Engineer: The target is an ANTAR domain-containing protein from Streptomyces: MRAEISQLQEAVVSHAVVDQAIGVVVTLGGLRPDEGFQVLREVSQHTNVKLRQVSEQIVDWVHSERLSDEIRAALDKALATVRST

The starting antibody Fv is: VH: EVQLVESGAEVKKPGSSVKVSCKASGGDFRNYIISWVRQAPGQGLEWMGRILPAFNLKRYAQKFQGRVTITADESTSTAYMELSSLRSEDTAVYYCARTDFLLPPAPFDYWGQGTTVTVSS VL: QSALTQPASVSGSLGQSVTISCTGTSSDVGSDDKVSWYQQHPGKAPNLMIYDTKRHSGVSNRFSGSKSGNTASLTISGLQAEDEADYYCSSLDSDGQYVFGGGTKLTVL

Analyst: All structures and binding effects discussed here are computed predictions rather than measurements.

Engineer: With each chain numbered sequentially, the first trial is VL D33L in CDR-L1. The aspartate forms a salt bridge with target R66. What happens?

Analyst: Predicted affinity stays about the same, so the start remains the running best. The leucine makes no lasting target contact, suggesting that this bridge contributes little.

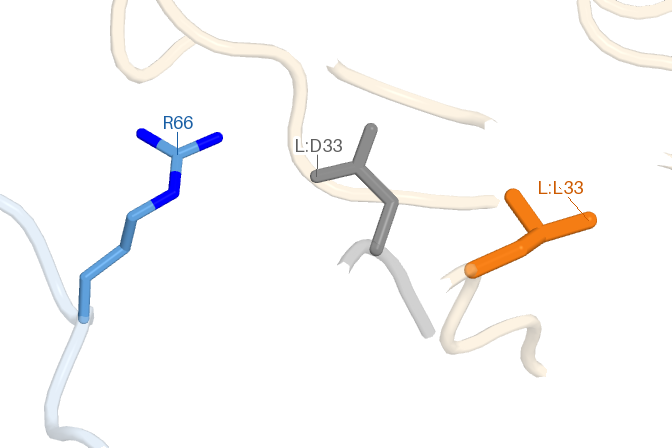
VL D33L beside target R66, with the old side chain gray, the new one orange and target residues blue. Only one of the repeated predictions is pictured each time, with dashes for its possible hydrogen bonds; a bond that most other predictions lack is treated as absent in the text.

Engineer: What about VL L92G in CDR-L3? The leucine rests against target E65 and R66, and its backbone hydrogen-bonds to R66.

Analyst: It ranks lower and is dropped. No reliable pose emerges, but glycine may sacrifice packing and loosen the loop.

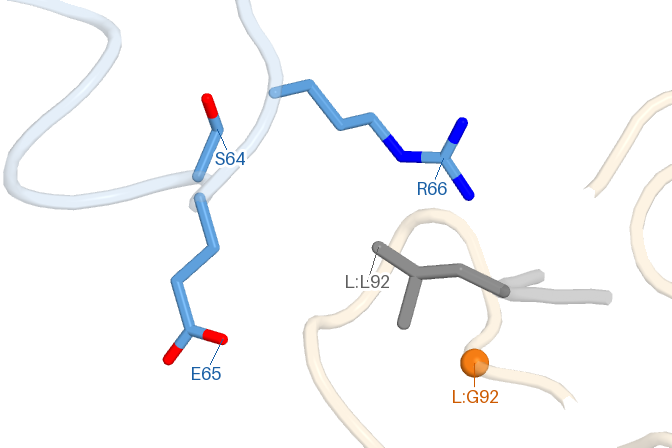
VL L92G with target S64, E65 and R66.

Engineer: VH L102 in CDR-H3 touches target L28 and L79, with a backbone hydrogen bond to R72. How does L102D fare?

Analyst: Predicted affinity decreases sharply, so leucine stays. The variant cannot be placed with confidence. Burying a charge against two target leucines is probably costly.

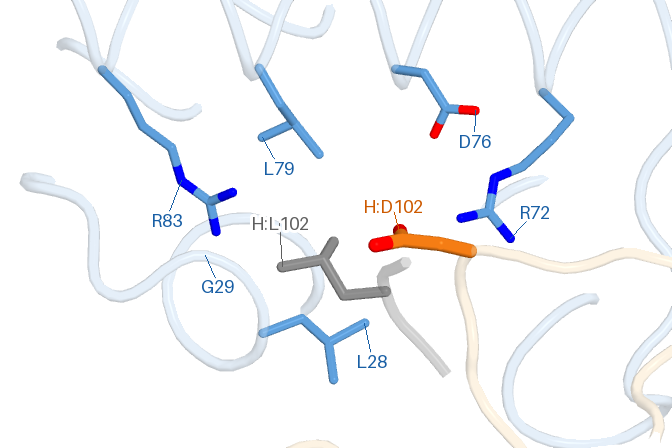
VH L102D, overlaid on the earlier pose, with target L28, G29, R72, D76, L79 and R83.

Engineer: And VH F55T in CDR-H2, where the ring lies against target V24, T27, L28 and V62?

Analyst: It is expected to be a much weaker binder and is discarded. Its contacts are uncertain, though threonine is likely too small to cover this mostly nonpolar patch.

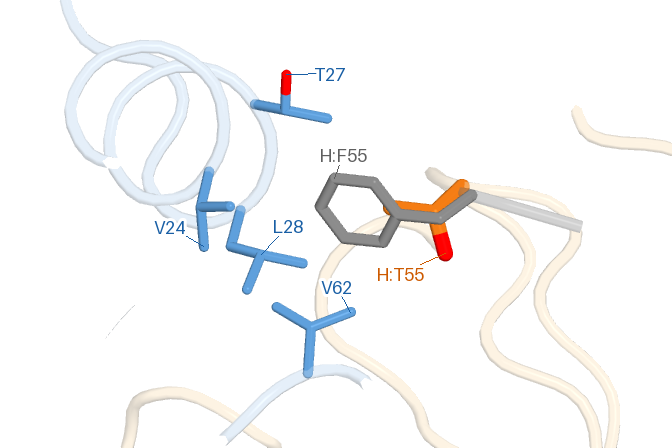
VH F55T with target V24, T27, L28 and V62.

Engineer: VL D93 in CDR-L3 hydrogen-bonds to target R66 through its backbone. What does D93E do?

Analyst: It ranks about level, and the running best is unchanged. Glutamate only grazes R66. Keeping the negative charge may suffice, or the original bond may matter little.

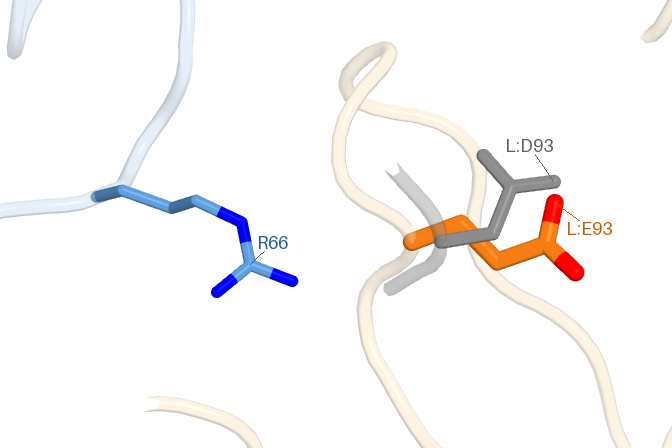
VL D93E with target R66.

Engineer: Back at the leucine against target E65 and R66, what comes of VL L92E?

Analyst: It underperforms badly in silico and is set aside. There is no dependable pose. Glutamate could pair with R66, but lost nonpolar packing and repulsion from E65 may outweigh that.

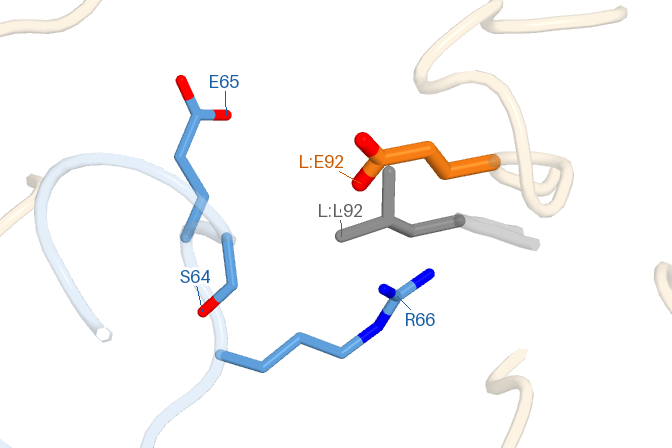
VL L92E with target S64, E65 and R66.

Engineer: VH A54 in CDR-H2 just brushes target T27. What about A54Y?

Analyst: That ranks far lower, so alanine stays. The prediction settles on no clear arrangement; perhaps there is too little room for a ring.

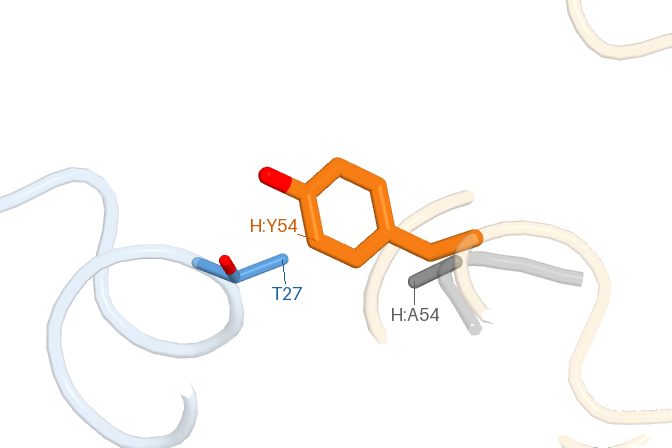
VH A54Y, overlaid on the earlier pose, with target T27.

Engineer: VL K34 in CDR-L1 forms a salt bridge with target D69. How does K34Y compare?

Analyst: Predicted affinity decreases steeply, and lysine is retained. Where the tyrosine sits is unclear, but it cannot supply the positive charge that D69 seems to favor.

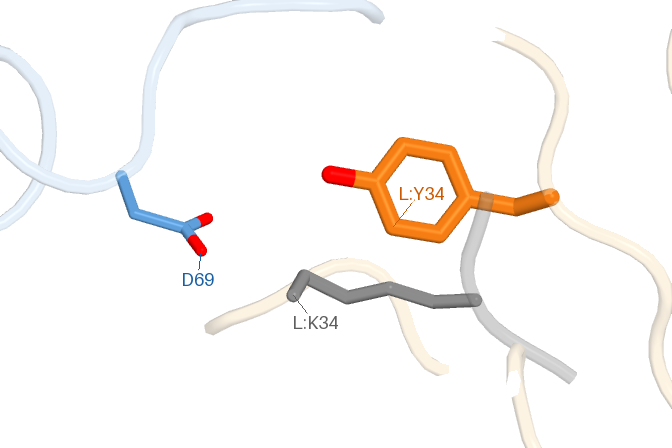
VL K34Y with target D69.

Engineer: Next is VH R50H in CDR-H2. The arginine makes a salt bridge with target E65 and a hydrogen bond to the backbone of target H63.

Analyst: The variant is expected to be a far weaker binder and is not kept. It yields no trustworthy pose. Histidine, shorter and mostly neutral, probably cannot maintain both interactions.

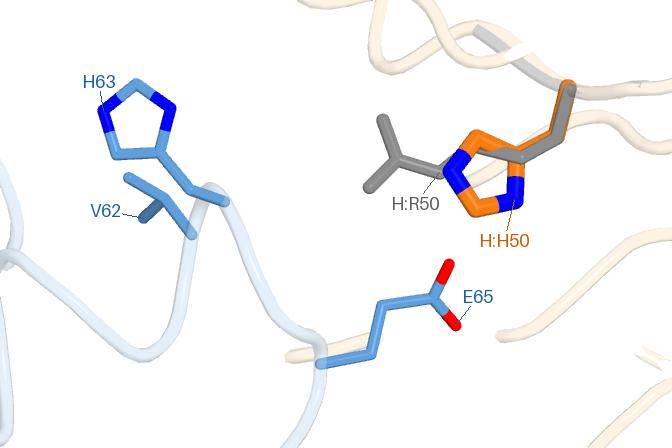
VH R50H, overlaid on the earlier pose, with target V62, H63 and E65.

Engineer: VH R59, in the same loop, also hydrogen-bonds to the backbone of target H63. What does R59Y give?

Analyst: There is essentially no change in rank, so arginine stays. Tyrosine hydrogen-bonds to H63 and leans against it, while VH L57 loses contact with target V62. Those changes may cancel out.

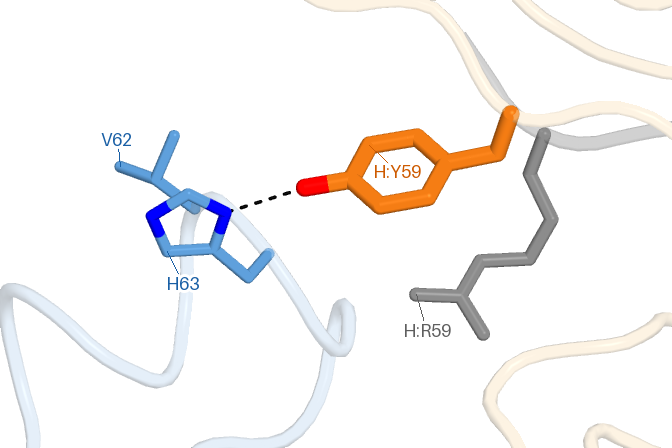
VH R59Y with target V62 and H63.

Engineer: What if VL L92Y puts a ring where leucine meets target E65 and R66?

Analyst: It ranks much lower and is dropped, with its placement unresolved. Since glycine, glutamate and tyrosine all lose ground, the position seems to suit a medium-sized nonpolar side chain.

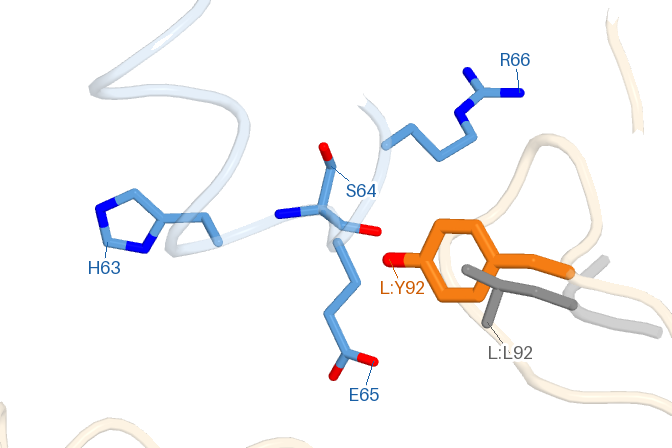
VL L92Y with target H63, S64, E65 and R66.

Engineer: VH L52 in CDR-H2 makes only glancing contact with target V62. What follows from L52G?

Analyst: It underperforms heavily in silico, leaving the start as the running best. No convincing pose emerges, and so slight a contact does not explain the loss. Leucine might support the loop's shape.

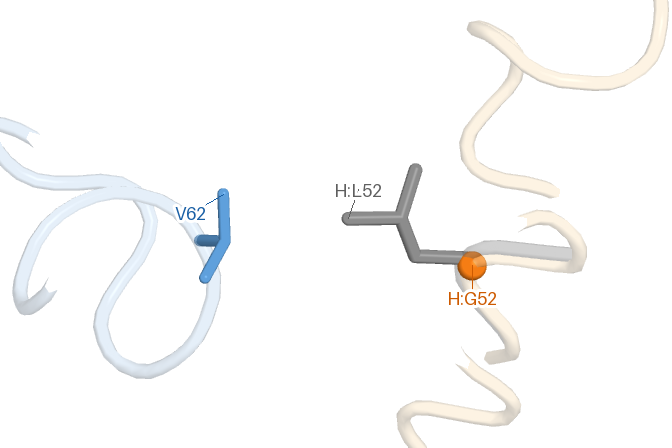
VH L52G, overlaid on the earlier pose, with target V62.

Engineer: VH N31 in CDR-H1 touches target L28 and hydrogen-bonds to its backbone. How about N31S?

Analyst: Predicted affinity increases, and this becomes the running best. Serine hardly reaches L28, so the contacts do not account for the gain.

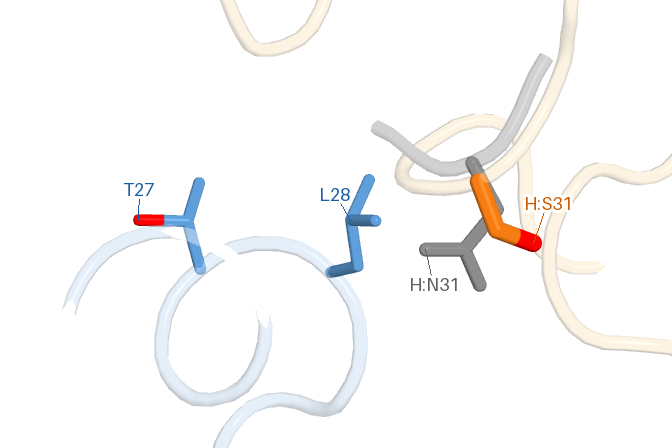
VH N31S with target T27 and L28.

Engineer: On that background comes VH F101L in CDR-H3. The phenylalanine contacts target L28, W61, V62 and E65, and its backbone hydrogen-bonds to target R72.

Analyst: It outperforms the running best in silico and is carried forward. Leucine keeps L28, W61 and the R72 bond. Elsewhere, VH L52 gains packing against target V62 and VL Y98 against target E65, while VH F55 loses V62. The smaller side chain may let its neighbors settle closer.

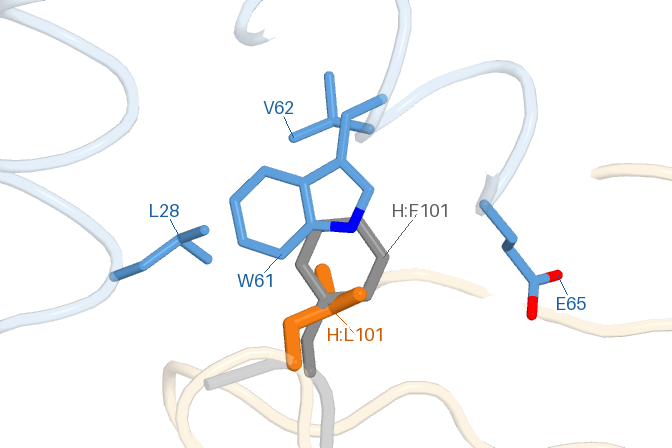
VH F101L with target L28, W61, V62 and E65.

Engineer: The next trial combines VH I33Y, VH K58E and VL K34G. I33 rests on target E65, K58 has no persistent target contact, and K34 pairs with target D69. What is the result?

Analyst: Predicted affinity decreases greatly, and none of the mutations is kept. The binding arrangement is uncertain. Losing the D69 bridge would fit the VL K34Y result, but crowding near E65 is also plausible, and the effects cannot be separated.

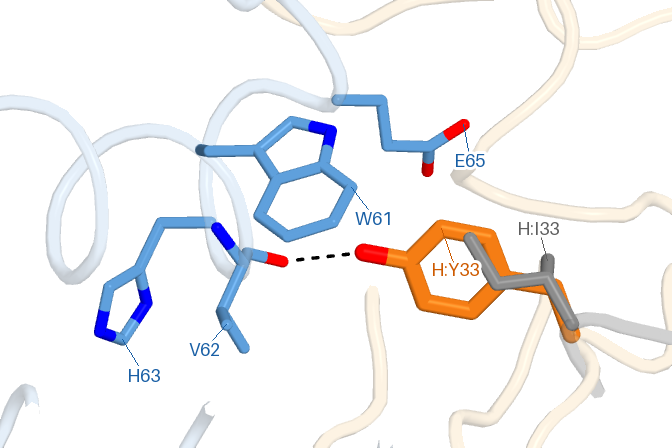
VH I33Y with target W61, V62, H63 and E65.

Engineer: What about VH L57I, VH T99R and VL G96S together? L57 lies against target V62 and H63, while T99 in CDR-H3 and G96 in CDR-L3 have no consistent target contact.

Analyst: This is expected to be a stronger binder and becomes the running best. VH I57 keeps the leucine's contacts, VH R99 forms a salt bridge with target E65, and VL S96 touches target S64 and hydrogen-bonds to R66. Meanwhile, VH R30 loses contact with target G30, and VH R59 loses its bond to target H63. The new polar interactions may outweigh those losses, though no single mutation can be credited.

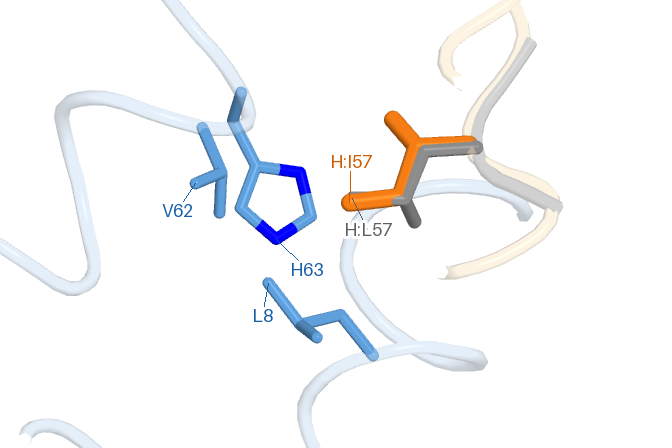
VH L57I, with the old binder overlaid on the new pose, beside target L8, V62 and H63.

Engineer: And VH R99V with VL K34H and VL D93Q? R99 and K34 form salt bridges with target E65 and D69 respectively, and the backbone of D93 bonds to target R66.

Analyst: The combination ranks lower and is discarded. Valine scarcely meets E65, histidine hydrogen-bonds to D69, and glutamine keeps the backbone bond. VH R59 regains its bond to target H63, but target R66 loses its packing with VL L92 and its bond from VL S96. Giving up the salt bridges is a likely cause, though individual contributions remain unknown.

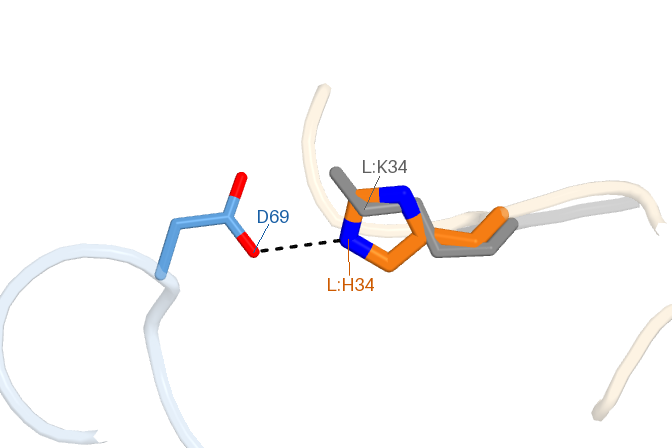
VL K34H with target D69.

Engineer: Which design comes out best overall?

Analyst: The one carrying VH N31S, L57I, T99R and F101L with VL G96S. It ranks far higher than the start, and its interface is predicted with confidence: VH: EVQLVESGAEVKKPGSSVKVSCKASGGDFRSYIISWVRQAPGQGLEWMGRILPAFNIKRYAQKFQGRVTITADESTSTAYMELSSLRSEDTAVYYCARRDLLLPPAPFDYWGQGTTVTVSS VL: QSALTQPASVSGSLGQSVTISCTGTSSDVGSDDKVSWYQQHPGKAPNLMIYDTKRHSGVSNRFSGSKSGNTASLTISGLQAEDEADYYCSSLDSDSQYVFGGGTKLTVL

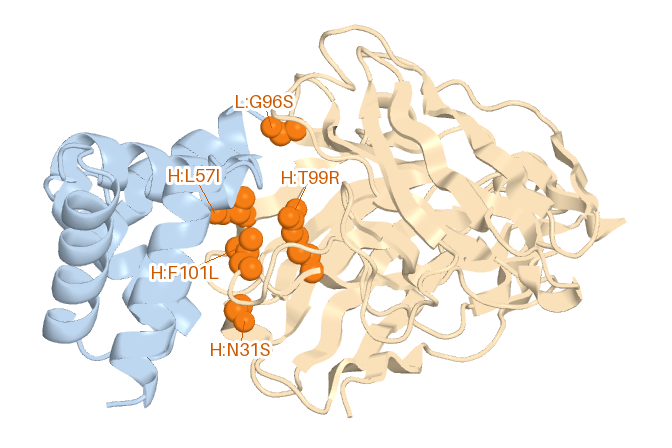
The whole final complex, with the target pale blue, the binder pale orange and side chains that differ from the start as orange spheres.

Engineer: So what does this target want from a binder?

Analyst: The predictions favor nonpolar side chains over its helical patch: a large one at VH F55 against target V24, T27 and L28, leucines at VH 101 and 102 against target W61 and L28, and aliphatic residues at VH 52 and 57 against target V62. The CDR-H3 backbone adds hydrogen bonds to target R72.

Beside that patch, they favor complementary charges, with VH R50 and R99 at target E65 and VL K34 at target D69. VL L92 fits against target E65 and R66, while VL Y98 and S96 supply hydrogen bonds there. Support for VH R99 and VL S96 comes only from combined mutations. Serine is preferred to asparagine at VH 31, and VL 33, VL 93 and VH 59 each tolerate a substitution.

The predictions argue against a negative charge at VH 102 or VL 92, tyrosine at VH 54 or VL 92, much smaller residues at VH 52, VH 55 or VL 92, and removing the positive charge at VH 50 or VL 34.